User: The target is a DUF4145 domain-containing protein.

Target sequence: MDWLPEKSKWKEYEDVPTDIASAASEAYACFSINANRAAVLLARTTVEAIAKDKGVSSGNLKAKIDTMAEQNIITDQLKDEAHEIRFLGNDMAHGDLGTPVVESDASDILGFLDTLLDYVYQQPIAIQKRRELRQQRKARVE

Starting minibinder: EKYLYAKLSFEIEDDDGNKYYTLRVYASPKDKEPLFYAIIHELPSGEYYLFIGDKYKEIDSKEADKLIKR

Predicted complex (target, then binder):
Amino acid sequence: MDWLPEKSKWKEYEDVPTDIASAASEAYACFSINANRAAVLLARTTVEAIAKDKGVSSGNLKAKIDTMAEQNIITDQLKDEAHEIRFLGNDMAHGDLGTPVVESDASDILGFLDTLLDYVYQQPIAIQKRRELRQQRKARVE
Amino acid sequence: EKYLYAKLSFEIEDDDGNKYYTLRVYASPKDKEPLFYAIIHELPSGEYYLFIGDKYKEIDSKEADKLIKR
């Protein structure tokens, strides 16, 4: 028997809001089974959801990404990375519908998504946990 | 002829009025892992396209509604 259903892989995102984490996890699950178009669409959805969560709800995705950078929610580097996710999604919506979504492109934009989620959600919590640990150790010594 | 089972995963709307429906497609309703994903792309003008991988075809709104609501 040479069948074995390809198992999707998901990536778990600690300290990311549940709905945002779900979209990002689904993007990776899609990518893991070569559903690259779905992966890119879900990555774009995740960027939209980040903007909404941070109170940036006006305008199109371009404007939302630019606003997040202007408000220092993301860095200029992360703004550029978020725009790459937007550009690939635009190619899918406005370009030749028959053009394949290349695996390496989907992989790249998922990496950009990971960096974005880490900066916006995970690193602030990691720093907070570090500060709390330092305070707990100080209290124990004292 | 065997039926595939489709479940709506995400509903996405972009700034230009395009709507996308991502569907997990299973061989059996009891399966935990999808065989593949399909996408229904609803254009702002009301046409629907079904994507399976890199291939697509136009479908009508009746077929789209069955896939989305199932």

Expert: All structures and outcomes here are computed predictions, with no experimental check behind them.

User: What does Asp15His+His41Trp do to the binder?

Expert: It ranks worse than the start, which remains the parent. Binder Asp15, in a loop, lies against target Asn60 and hydrogen-bonds to the backbone of target Leu61, while binder His41, on strand 3, only grazes target Leu97. The variant has no reliable placement, so its new contacts are unknown and neither mutation can be singled out.

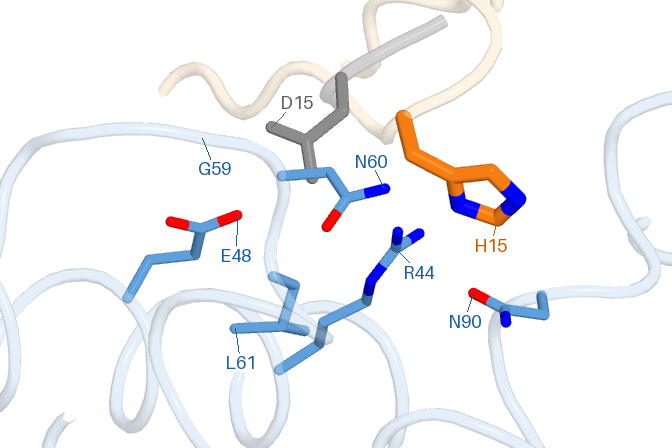
Asp15His, with the old side chain in gray, the new one in orange, and target residues including Glu48, Asn60 and Leu61 in blue. Here and below, any dashes link polar atoms that lie close in one sampled model; the text follows the consensus of the predictions, so the two can differ.

User: And Asp15Ile+Asp16His, both in that loop?

Expert: Computed binding goes down. In the parent, Asp16 hydrogen-bonds to target His94, alongside the contacts of Asp15. Replacing both aspartates may loosen the loop's polar attachment, though the complex is too uncertain to show it.

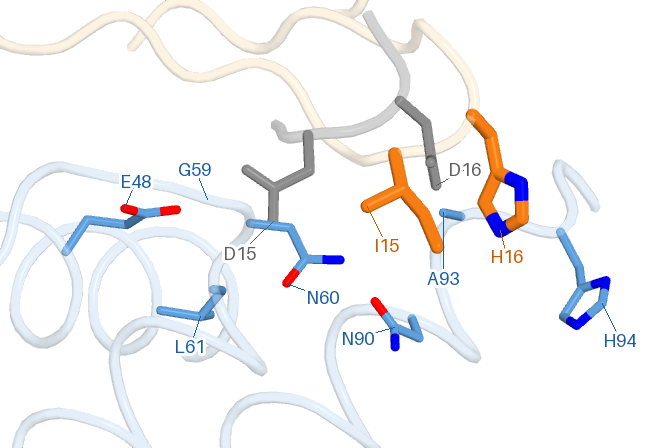
Asp15Ile+Asp16His near target Asn60, Leu61 and His94.

User: How about Asp15Tyr+Asp54Glu?

Expert: This step ranks worse. It puts a bulky ring at binder position 15 and lengthens Asp54, which rests on target Pro100 from another loop. No dependable binding arrangement emerges to show which change matters.

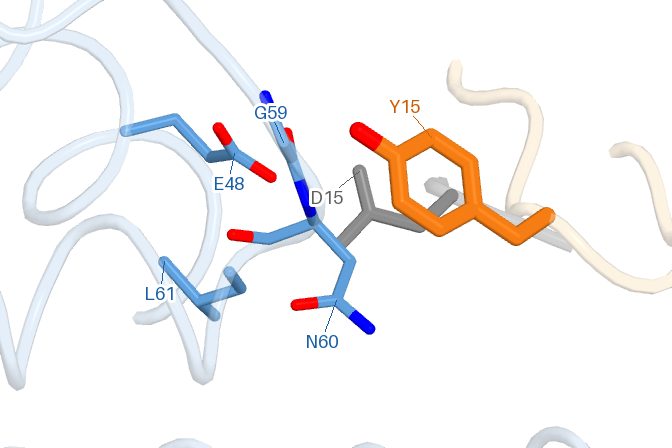
Asp15Tyr beside target Glu48, Asn60 and Leu61.

User: What happens with His41Ile+Asp54Ile?

Expert: The pair ranks below the parent. Two polar binder residues, near target Leu97 and Pro100 respectively, become branched and hydrophobic. That might seem to suit such neighbours, but the binder is no longer placed with confidence.

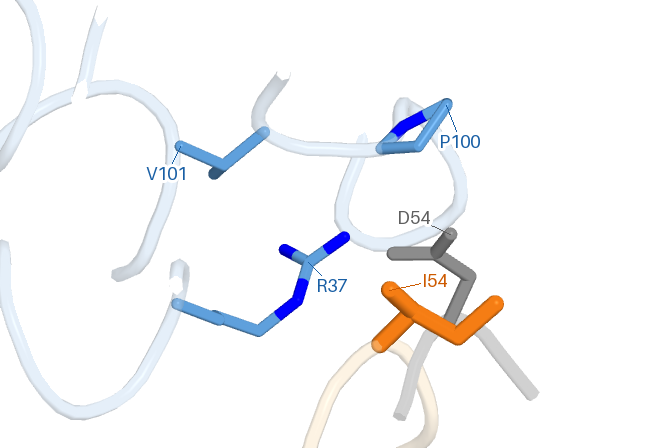
Asp54Ile with target Arg37, Pro100 and Val101.

User: What about Ile39Ser alone?

Expert: It lowers computed binding. Binder Ile39, on strand 3, sits against Arg37, Ala38 and Leu41 of a target helix. The serine's contacts cannot be trusted, but a small polar side chain probably leaves that patch poorly covered.

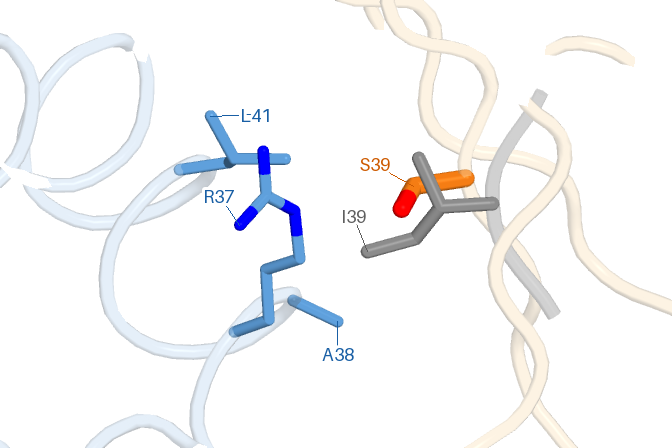
Ile39Ser facing target Arg37, Ala38 and Leu41.

User: How does Arg24Asn+Phe51Tyr fare?

Expert: It ranks worse. Binder Arg24, on strand 2, forms a salt bridge with target Glu26, and binder Phe51, on strand 4, leans on target Arg37 and Leu97. The lost charge or the added hydroxyl could be responsible, and the uncertain complex does not separate them.

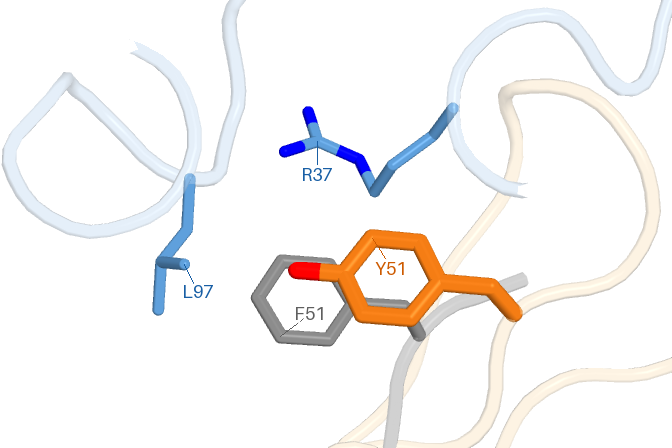
Phe51Tyr next to target Arg37 and Leu97.

User: And Asp54Val?

Expert: Computed binding falls, so the start is still the parent. The old contact with target Pro100 does not explain this, and the variant has no trustworthy placement. Aspartate may support a loop shape that valine adopts less easily.

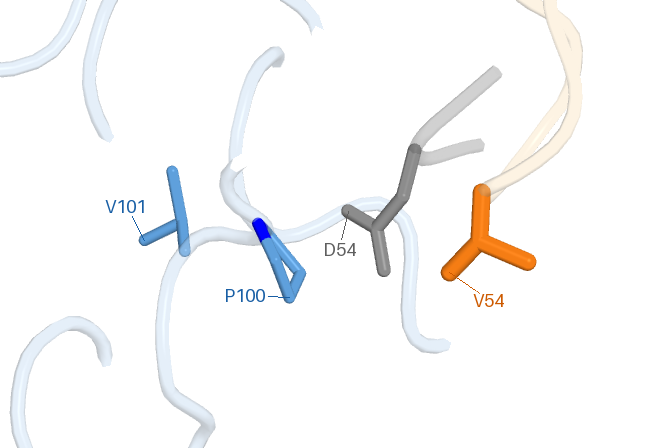
Asp54Val near target Pro100 and Val101.

User: What comes of Phe10Tyr+Phe36Trp?

Expert: It ranks better and becomes the parent. On binder strand 1, Phe10 contacts target Ala23, Glu26 and Leu42, and the tyrosine keeps Ala23 and Leu42. Binder position 36, on strand 3, only brushes target Ile33 with either ring, and binder Glu33 loses a hydrogen bond to target Ser8. These contacts do not explain the gain, and neither mutation can take the credit alone.

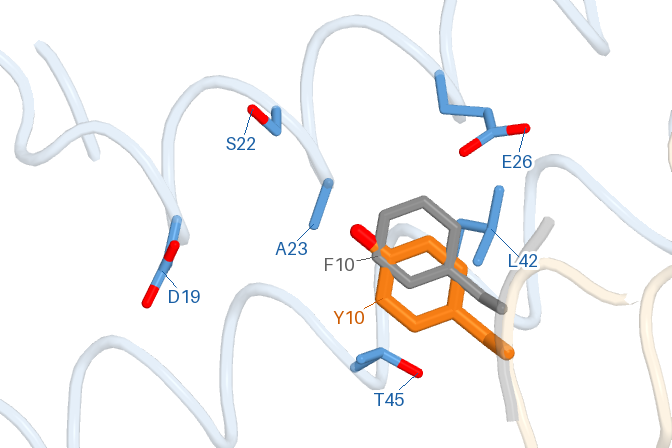
Phe10Tyr among target Ala23, Glu26 and Leu42.

User: What does Thr22Ile do?

Expert: Computed binding goes up sharply, and the mutation is carried forward. On binder strand 2, threonine hardly reaches target Leu42, whereas isoleucine settles against both Ala38 and Leu42. It keeps the branching that suits a strand and trades a hydroxyl for more hydrocarbon, which likely fills this hydrophobic patch better. Elsewhere, binder Ile12 picks up target Thr45, and binder Glu33 gains contact with target Lys7 and a hydrogen bond to Ser8.

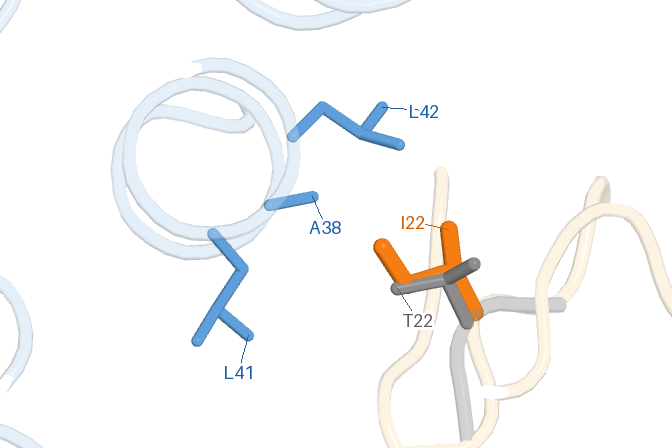
Thr22Ile facing target Ala38, Leu41 and Leu42.

User: How about Arg24Met?

Expert: That ranks far worse. The salt bridge to target Glu26 gives way to a marginal touch, and binder Ser9 loses its hydrogen bond to the same glutamate. Binder Asp15 and Glu33 also lose polar links, although binder Leu35 gains contact with target Trp3. Methionine is long but neutral, which suggests that the charge matters, in keeping with the step containing Arg24Asn.

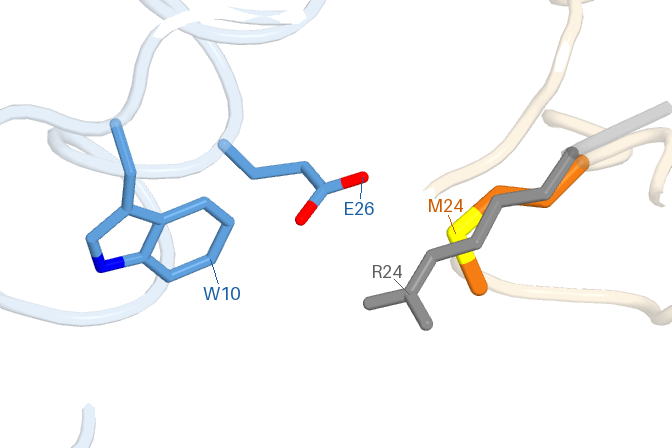
Arg24Met with target Trp10 and Glu26.

User: And Asp15Lys?

Expert: Computed binding drops steeply. In this parent, Asp15 lies near the like charge of target Glu48, but it also forms a salt bridge with target Arg44 and bonds to the Leu61 backbone. Lysine keeps only the contact with target Asn60. Those polar links apparently outweigh any relief from repulsion.

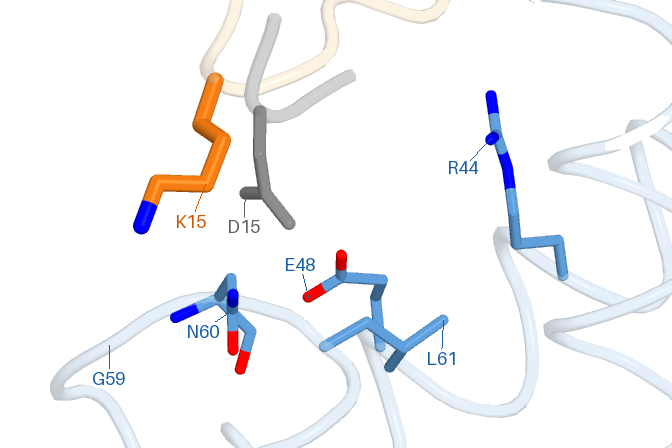
Asp15Lys among target Arg44, Glu48, Asn60 and Leu61.

User: What happens with Trp36Gln+Ile39Leu?

Expert: The pair ranks better, giving a new parent. Binder Gln36 skims target Ile33 just as tryptophan does. Binder Leu39 keeps target Arg37 and Leu41 but lets go of Ala38, while binder Tyr37 gains target Ala29. Some contacts disappear, including the salt bridge from binder Asp15 to target Arg44. Leucine may let the sheet settle differently, but the contacts give no clear reason and neither mutation is isolated.

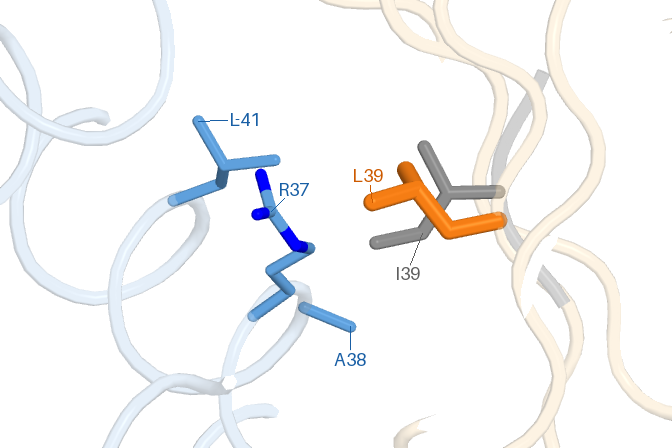
Ile39Leu facing target Arg37, Ala38 and Leu41.

User: How does Asn18Tyr+Tyr37Leu fare?

Expert: It ranks much worse. On binder strand 3, Tyr37 hydrogen-bonds to target Glu26 and spreads across Glu26, Ala29, Cys30, Ile33 and Ala35. Leucine retains only Ala29, Cys30 and Ile33. On binder strand 2, position 18 goes from grazing target Ala93 to resting on His94, and binder Asp15 loses its bond to target Leu61. Removing the ring and hydroxyl of Tyr37 is a plausible cause, though either mutation could contribute.

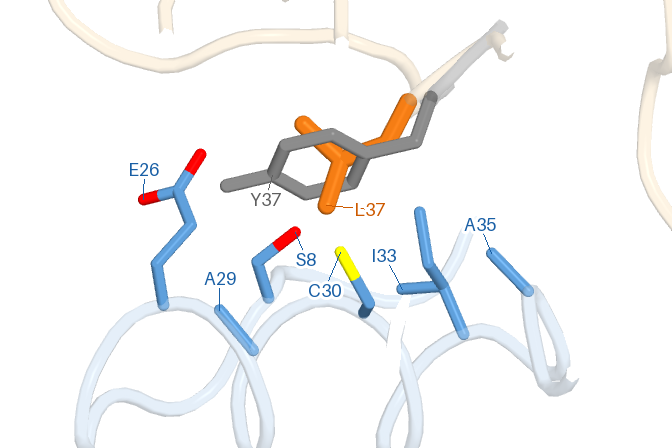
Tyr37Leu beside target Glu26, Ala29, Cys30, Ile33 and Ala35.

User: What about Tyr20Gln?

Expert: Computed binding goes down. Both side chains reach target Leu41 from binder strand 2, but binder Asp15 now loses target Asn60 and Leu61, while binder Pro34 gains target Trp10. The ring may help hold the neighbouring loop in position.

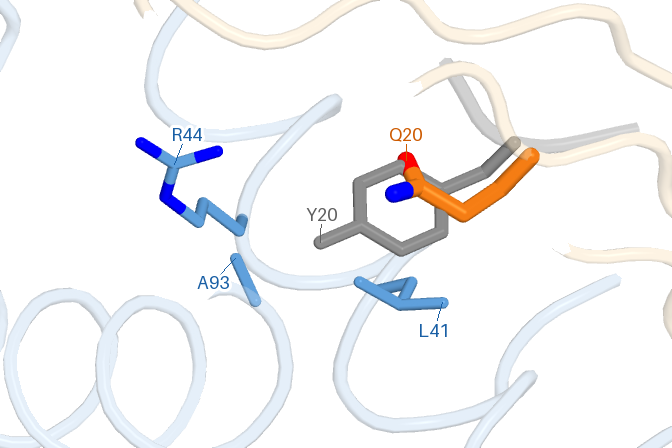
Tyr20Gln near target Leu41, Arg44 and Ala93.

User: And Ile12Tyr+Tyr20Phe?

Expert: This step ranks far below the parent. Both binder positions keep target Leu41. Binder Tyr12, on strand 1, adds packing and a hydrogen bond with target Glu48, and binder Phe20 adds target Ala93, so the contacts do not account for the drop. Bulk at position 12 or the missing hydroxyl at position 20 might be costly.

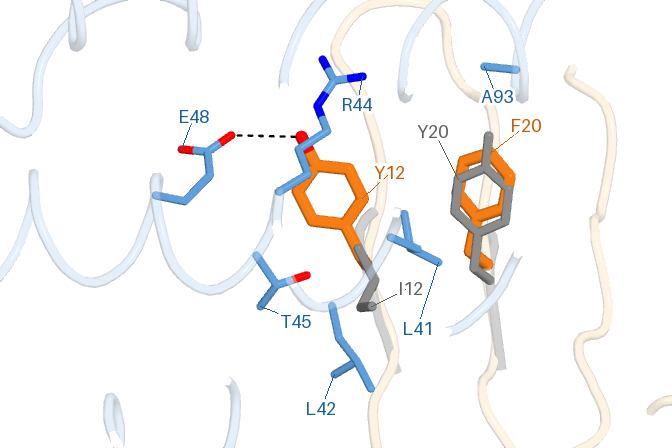
Ile12Tyr+Tyr20Phe with target Leu41, Thr45, Glu48 and Ala93.

User: What does Tyr49Leu+Phe51Glu do?

Expert: It ranks worse. On binder strand 4, position 49 contacts target Leu97 either way. Binder Glu51 forms a salt bridge with target Arg37 but gives up the ring's packing against Arg37 and Leu97. Binder Tyr56 trades target Gly98 for hydrogen bonds to Arg37 and the Leu97 backbone, and binder Asp15 regains its bridge to target Arg44. The new polar links seem not to repay the loss of two aromatic rings.

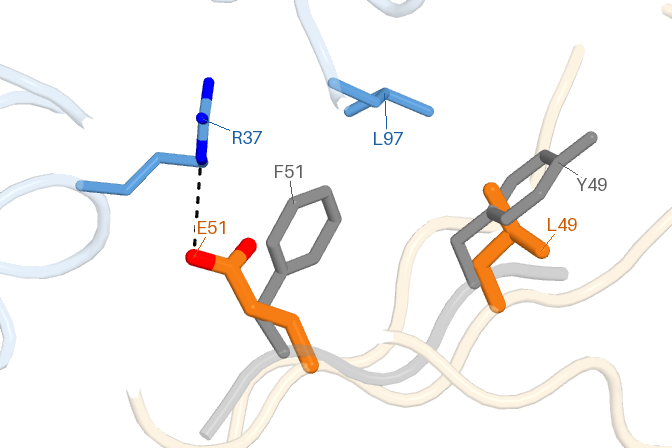
Tyr49Leu+Phe51Glu next to target Arg37 and Leu97.

User: Which design ranks best overall?

Expert: The parent produced by Trp36Gln+Ile39Leu. It ranks far better than the start, has a confidently predicted interface, and carries Phe10Tyr+Thr22Ile+Phe36Gln+Ile39Leu.

Its sequence: EKYLYAKLSYEIEDDDGNKYYILRVYASPKDKEPLQYALIHELPSGEYYLFIGDKYKEIDSKEADKLIKR

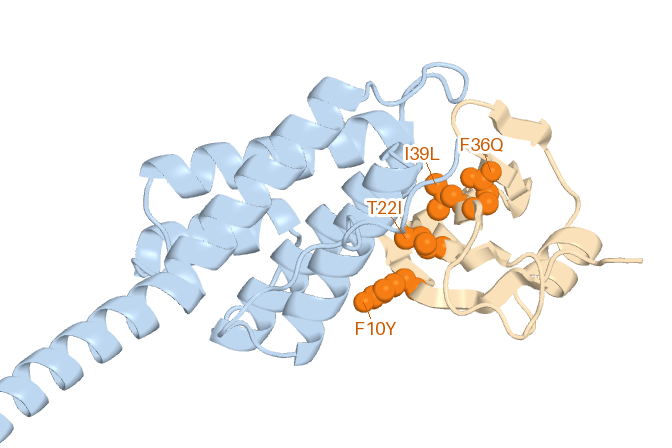
The whole final complex, with the target in pale blue, the binder in pale orange, and side chains that differ from the start as orange spheres.

User: What does this target want from a binder?

Expert: The predictions favor a sheet that lays hydrophobic side chains across the target helix bearing Ala38, Leu41 and Leu42. Binder Ile22 is the clearest case, accompanied by Tyr10, Ile12, Tyr20 and Leu39. Around target Glu26 they favor polar partners: a positive charge from binder Arg24 and hydrogen bonds from Ser9 and Tyr37, whose ring also covers the adjoining helix surface. The binder's aromatic Tyr49, Phe51 and Tyr56 gather at target Leu97, and its loops rank best with aspartate at positions 15, 16 and 54.

On the binder, the single mutations argue against small polar residues at 22 or 39, a neutral residue at 24, lysine at 15, glutamine at 20 and valine at 54. The paired steps suggest, less firmly, keeping the rings at 37 and 51 and avoiding extra bulk at 12. An added hydrogen bond or salt bridge does not by itself ensure better computed binding.